# Shaping a helical minibinder for GrdX

The target is the GrdX protein from Fusobacteriaceae, or possibly one domain of it. Its binding site combines helices and loops, with hydrophobic side chains lying among charged and polar ones.

Target sequence: MKYIIITNNHKVFNFYKETDEVFYLDKQNLQNVLNTVQENIHQGHNLLSDPILYNLENSKNPFKSILISKERFLDNSSSEEMIEGAIHISKKIHPLDVDSLNEEILEEFRFIDLNLLTDSIKQLHHK

Starting minibinder, 94 residues: SEEREFIRQVKLFIKSLKKVEEFAEEATDDKSELIIIYRYLFLVAEMRLSVIASVIDDMDDDEESRKNKKELKKLAKEIKKLRKKYKRKIEELQ

Predicted structure:
């Protein structure tokens, strides 16, 4: 499956920029990532990875990386519903302020997000 | 192994589904908002089940892979139960 990475995580950008199409949202928050994904879904792209689930489970990780399809589809209504739900949920969570965290903690969050994205990419290759 | 790591991810996914549902029920009584959230949960569960089925289809038949397939099928059954619950919740709220 051909995919695009949308991310606010510079570790993801640096890791994948030479092999993949990465849309990097420098210094933008979780809401900006989700809204950008929604804009692409409005244009017919599909979600290929879960948009919010892991950000709620264990941490208020400020970094998020999402896979969308390069192809556009006439009927991507399930992706529209998923991203709408994710945006709705995200309005109720309060990710930690990046400026209030020390660099070691930020690096840990960046690495967690990178690992989750890498796992999602591996799952696509099984299909 | 990659198979054991995928199993761990599926277990985390199930835990995450349950946490999001718990969060939603605590955060709002608004029916329209709950419908949106339960539709999200239903759809991500469907996406994960599709991935699990594909992974199972690609696995070898050696002894370790047979054990891992059995565990993944058990986890898929749990996700199917959650998906059915989410569909029922949506119907009740409508």
């Amino acid at each position: 499956m051909k995919y695009i990475i949308i991310t606010n995580n510079h570790k993801v950008f640096n890791f994948y920029k030479e092999t993949d199409e990465v849309f990097y949202l420098d210094k933008q928050n979780l809401q900006n990532v989700l809204n950008t994904v929604q804009e692409n879904i409005h244009q017919g792209h599909n979600l290929l990875s879960d948009p919010i689930l892991y950000n709620l489970e264990n941490s208020k990780n400020p970094f998020k990386s999402i896979l969308i399809s390069k192809e556009r589809f006439l009927d991507n209504s399930s992706s529209e519903e998923m991203i709408e739900g994710a945006i709705h949920i995200s309005k109720k969570i309060h990710p930690l302020d990046v400026d209030s965290l020390n660099e070691e903690i930020l690096e840990e969050f960046r690495f967690i997000d990178l690992n989750l994205l890498t796992d999602s990419i591996k799952q696509l290759h099984h299909k | 192994s990659e198979e054991r790591e995928f199993i761990r991810q599926v277990k985390l996914f199930i835990k995450s589904l349950k946490k999001v549902e718990e969060f939603a029920e605590e955060a709002t009584d608004d029916k329209s908002e709950l419908i949106i959230i339960y539709r999200y949960l239903f759809l991500v569960a469907e996406m994960r089940l599709s991935v699990i089925a594909s992974v199972i289809d690609d696995m070898d038949d050696d002894e370790e892979s047979r054990k891992n397939k059995k565990e993944l099928k058990k986890l898929a059954k749990e996700i199917k139960k959650l998906r059915k619950k989410y569909k029922r919740k949506i119907e009740e709220l409508q």

All structures and binding outcomes here come from computer prediction rather than laboratory measurement. Each mutant is made from, and compared with, the best design so far, called the reference. Changes are always in the binder, and GrdX residues are marked as the target's.

## The two contact helices

What happens when Glu5→Leu and Phe6→Asp in helix 1 join Glu33→Leu and Ser54→Gln in helix 2?

Prediction: The modelled interface deteriorates sharply. Leu33 still rests against target His88 but cannot keep the salt bridge to target Lys92, and Asp6 gives up the phenylalanine's packing against target Gln123. These losses may outweigh removing a like charge near target Asp119 at position 5 and bringing Gln54 against target His126.

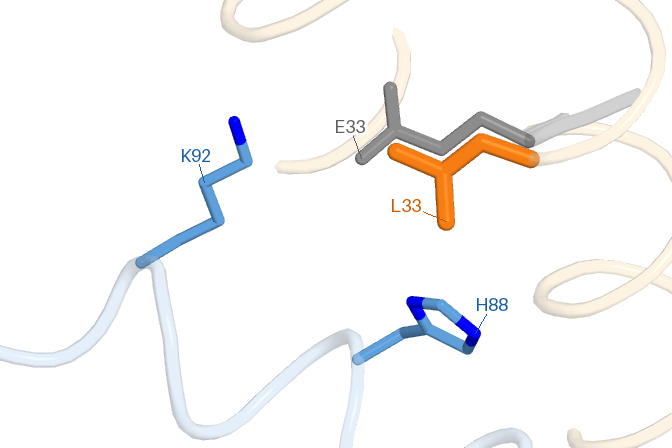
Glu33→Leu beside target His88 and Lys92, with the old side chain gray, the new one orange and target residues blue. Here and below, any dashes link polar atoms that lie close in one sampled model; a bond that most other predictions lack is treated as absent in the text.

How does the binder fare with Lys15→Arg, Tyr40→Glu, Ser50→Phe and Asp58→Glu?

Prediction: Predicted affinity falls steeply, and the binder cannot be placed reliably. In the reference, Tyr40 on helix 2 lies against target Pro51, Ile52, Met82, Gly85 and Ile89 and hydrogen-bonds to target Asp50. A carboxylate probably suits this greasy pocket and its acidic neighbour poorly, though the other changes may contribute.

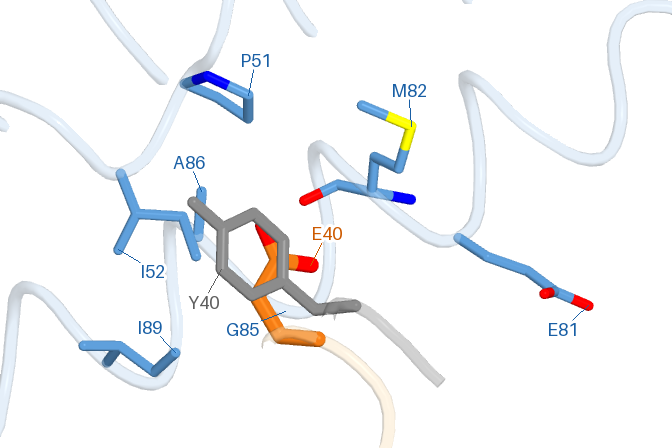
Tyr40→Glu among target Pro51, Ile52, Met82, Gly85 and Ile89.

What does Ile36→Tyr, a turn earlier on helix 2, do alone?

Prediction: The modelled interface deteriorates. Tyrosine keeps isoleucine's packing against target Glu84 and His88 and adds a hydrogen bond to that glutamate, but binder Glu33 loses its salt bridge to target Lys92. The larger ring may cost its neighbour more than it gains itself.

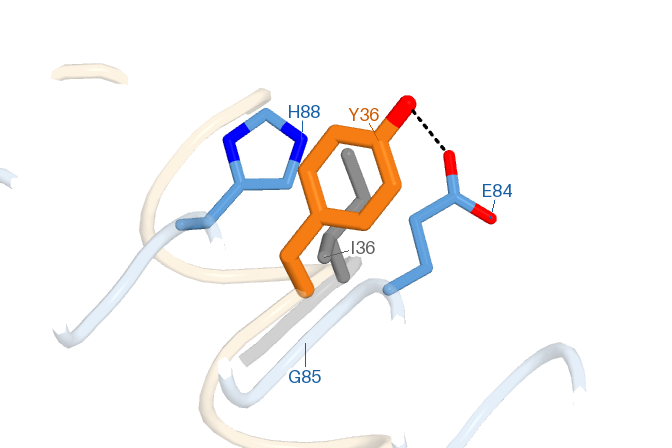
Ile36→Tyr beside target Glu84, Gly85 and His88.

And Lys19→Arg, on helix 1?

Prediction: Predicted affinity holds about steady. Lysine only grazes target Glu57, and arginine finds no lasting partner, so the positive charge is preserved at a position that seems to contribute little.

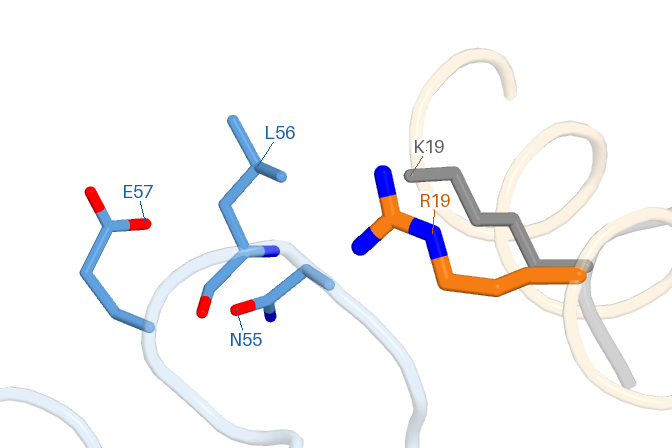
Lys19→Arg near target Asn55, Leu56 and Glu57.

What follows from Glu33→Gln, near the start of helix 2?

Prediction: Predicted affinity falls. Glutamine has nearly glutamate's shape and still meets target His88, but the packing and salt bridge with target Lys92 disappear. This points to the negative charge as the useful feature.

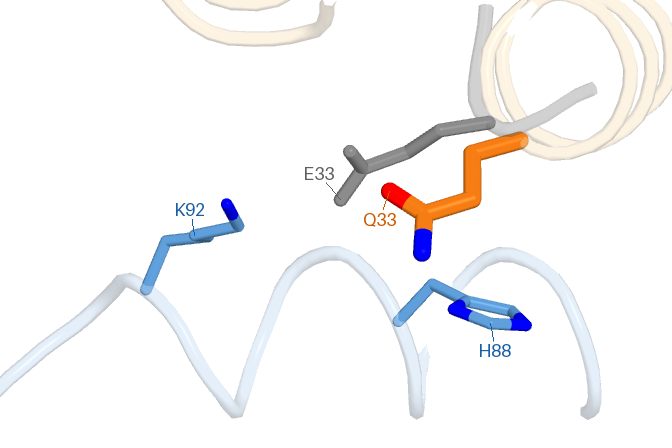
Glu33→Gln beside target His88 and Lys92.

Suppose helix 1 takes Leu12→Tyr instead?

Prediction: There is little difference in the modelled interface. Leucine already lies against target Tyr54, and tyrosine does the same while also reaching target Glu57. Either side chain apparently covers this surface adequately.

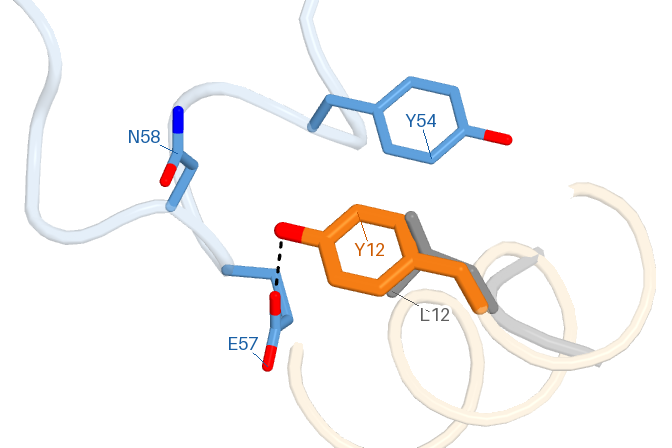
Leu12→Tyr near target Tyr54, Glu57 and Asn58.

## The middle of helix 2

What comes of combining Phe6→Ile, Ile36→Lys, Tyr40→Asp and Met47→Gln?

Prediction: A large fall in predicted affinity follows, with no dependable bound arrangement. Three of the changes put charged or polar groups on the face of helix 2 that covers target Met82, His88 and Ile89 in the reference. Losing the Tyr40 ring is again a plausible cause, but it is not isolated.

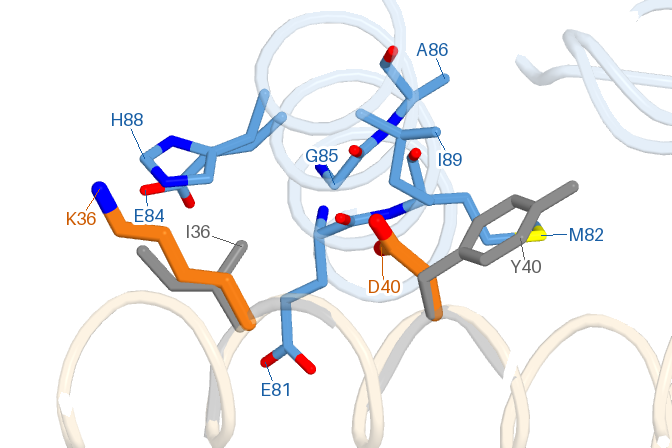
Tyr40→Asp and Ile36→Lys, laid onto the reference's pose, near target Met82, Glu84, His88 and Ile89.

Where does Val44→Gln lead?

Prediction: The modelled interface deteriorates. Glutamine stays against target Met82 and adds a hydrogen bond to target Asp50, yet binder Phe6 and Val51 lose their packing against target Gln123, as does binder Met47 against target Ser49. Fitting a longer, polar side chain here seems to disturb contacts farther along.

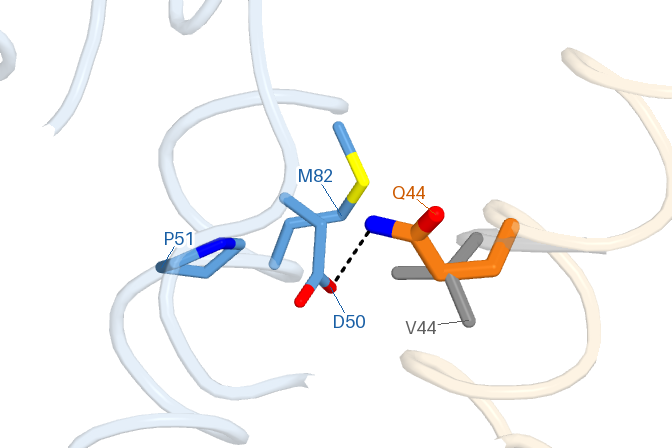
Val44→Gln beside target Asp50, Pro51 and Met82.

## The ends of helix 2 and their surroundings

What is the effect of Lys15→Arg, Val55→Tyr, Asp58→Ser and Glu63→Lys together?

Prediction: Predicted affinity stays about level. Arg15 drops the lysine's salt bridge to target Glu57, while Tyr55 packs against target His126 as valine does. Position 58 still only brushes that histidine, and position 63, on helix 3, has no stable contact. Unless another change compensates, this salt bridge is dispensable.

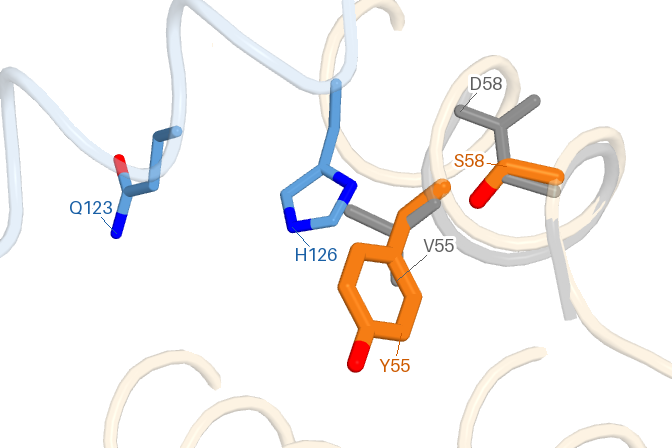
Asp58→Ser and Val55→Tyr near target Gln123 and His126.

How does Glu33→Leu behave on its own?

Prediction: Predicted affinity falls. Like glutamine, leucine retains contact with target His88 and loses target Lys92. With both a polar and a hydrophobic replacement behaving this way, the case for charge pairing grows stronger.

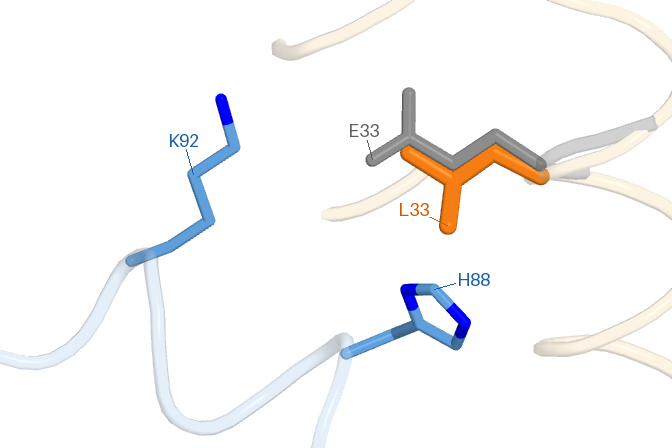
Glu33→Leu next to target His88 and Lys92.

What about Asp58→His, at the far end of helix 2?

Prediction: The modelled interface is much the same. Aspartate skims target His126, and histidine skims both that residue and target Lys127. Such glancing contacts probably count for little.

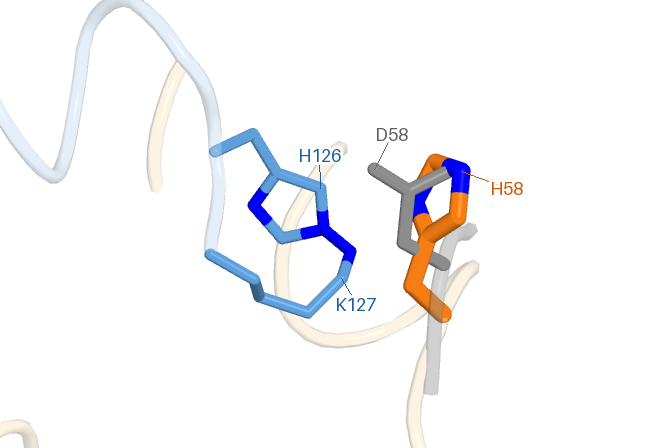
Asp58→His near target His126 and Lys127.

What do Val20→Ala, Glu33→Gln, Leu43→Ala and Met47→Gln do as a set?

Prediction: The modelled interface deteriorates greatly. Ala20 hardly reaches target Leu53 and Leu56, which valine covers, and Ala43 keeps target Met82 but loses target Ser78 and Glu81. Gln47 trades packing against target Ser49 for a hydrogen bond to the backbone of target Leu47. Thinner packing likely compounds the cost already seen for Gln33.

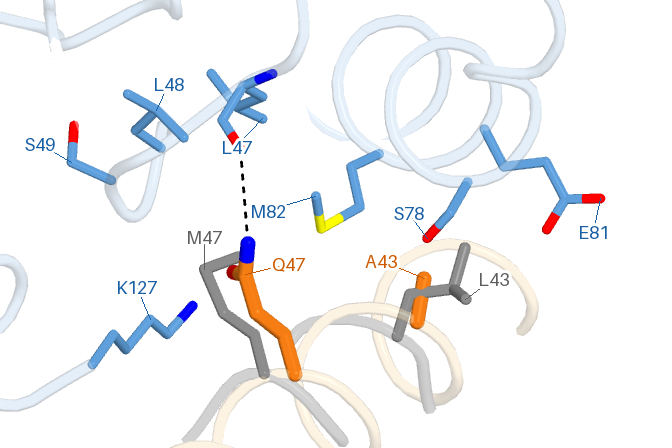
Met47→Gln and Leu43→Ala among target Leu47, Ser49, Ser78, Glu81 and Met82.

And Ser54→Gly, late in helix 2?

Prediction: Predicted affinity rises, and this mutant becomes the reference. Serine lightly touches target His126 and Lys127, and glycine only the histidine. Binder Val44 shifts from target Met82 to target Asp50, but that also happens in mutants that fare worse. The contacts do not explain the gain.

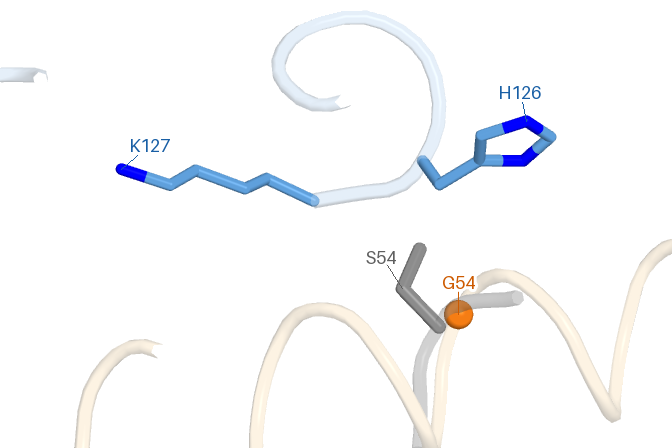
Ser54→Gly beside target His126 and Lys127.

## Across the face of both helices

With Gly54 carried forward, what results from Ala27→Phe, Thr28→Ala, Ile36→Asp and Leu43→Glu?

Prediction: The modelled interface deteriorates. Asp36 hydrogen-bonds to target His88 but brings a like charge close to target Glu84. Glu43 hydrogen-bonds to target Ser78 but stops packing against target Glu81. Target Lys92 loses the loop residue at binder position 28 while gaining a backbone hydrogen bond with binder Phe27 and a salt bridge with binder Asp29. Placing acids against an acidic helix may outweigh the new bonds.

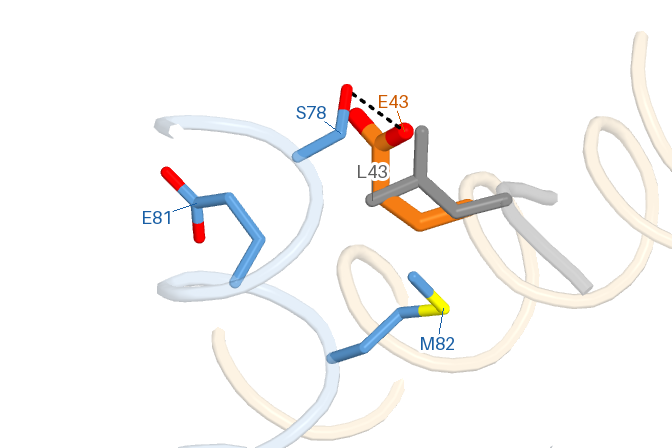
Leu43→Glu beside target Ser78, Glu81 and Met82.

How do Leu12→Val, Tyr40→Asp, Leu43→His and Asp58→Arg play out?

Prediction: Predicted affinity falls a long way, leaving no trustworthy pose to inspect. The reference has Leu12 against target Tyr54, Tyr40 and Leu43 against target Met82, and Asp58 now hydrogen-bonded to target His126. Every mutant with an acid at position 40 ends this way, which implicates that change, although it never occurs alone.

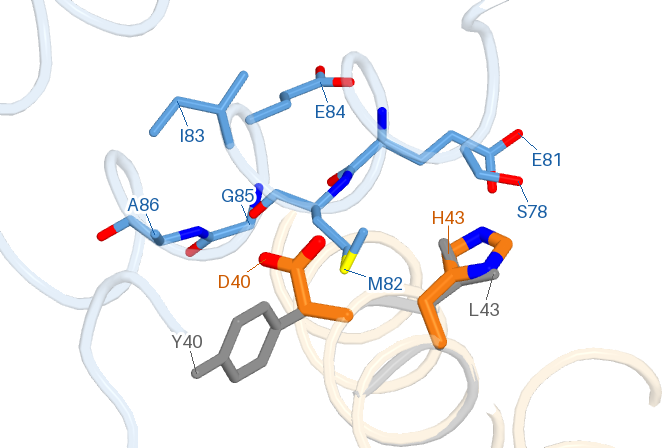
Tyr40→Asp and Leu43→His, laid onto the reference's pose, near target Ser78, Glu81, Met82 and Gly85.

What happens with Gln9→Leu, Ser16→Gly and Phe23→Leu in helix 1, plus Lys80→Arg in helix 3?

Prediction: The modelled interface improves, making this mutant the reference. Leu9 gives up hydrogen bonds to target Asp119 and Gln123, still packs against the aspartate, and gains a backbone hydrogen bond with target Tyr54. Gly16 loses serine's packing against target Leu53 and Tyr54. Leu23 keeps target Lys92 but not target Leu56 or Ile93, and position 80 remains out of contact. Smaller side chains may let the helices settle differently, since binder Val20 now reaches target Ile89 and binder Val44 returns to target Met82. No single change can take the credit.

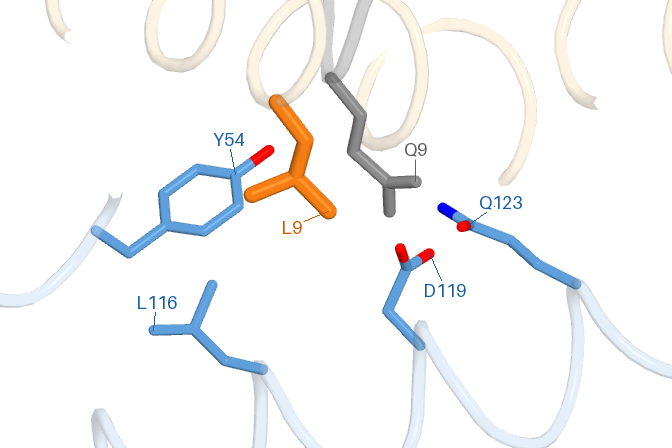
Gln9→Leu among target Tyr54, Leu116, Asp119 and Gln123.

## The whole interface

The best design overall carries Gln9→Leu, Ser16→Gly, Phe23→Leu, Ser54→Gly and Lys80→Arg. Its predicted affinity exceeds that of the start, and its interface is modelled with confidence.

Final sequence: SEEREFIRLVKLFIKGLKKVEELAEEATDDKSELIIIYRYLFLVAEMRLSVIAGVIDDMDDDEESRKNKKELKKLAKEIRKLRKKYKRKIEELQ

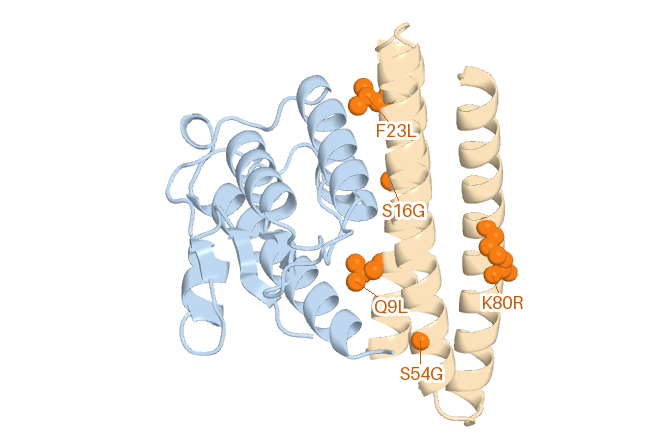
The final complex, with the target pale blue, the binder pale orange and side chains that differ from the start as orange spheres.

What, then, does GrdX want from a binder? The predictions favor a hydrophobic face centred on Tyr40, whose ring lies among target Pro51, Ile52, Met82 and Ile89 while it hydrogen-bonds to target Asp50. Binder Ile36, Ile37, Leu43, Val44 and Met47 extend that face, and binder Phe13, Leu17 and Val20 cover target Leu53. At the edge, they favor a negative charge at position 33 to pair with target Lys92. Single changes support keeping Glu33, Ile36 and Val44, whereas the case for Tyr40 rests on its contacts and on combined changes.

The predictions also favor glycine at 54 and, as a group, Leu9, Gly16, Leu23 and Arg80. They tolerate Tyr12, Arg19 and His58. They disfavor neutralizing position 33, placing acids at 36, 40 and 43, and probably trimming 20 and 43 to alanine. An added hydrogen bond is best avoided when it costs existing packing or the salt bridge to target Lys92.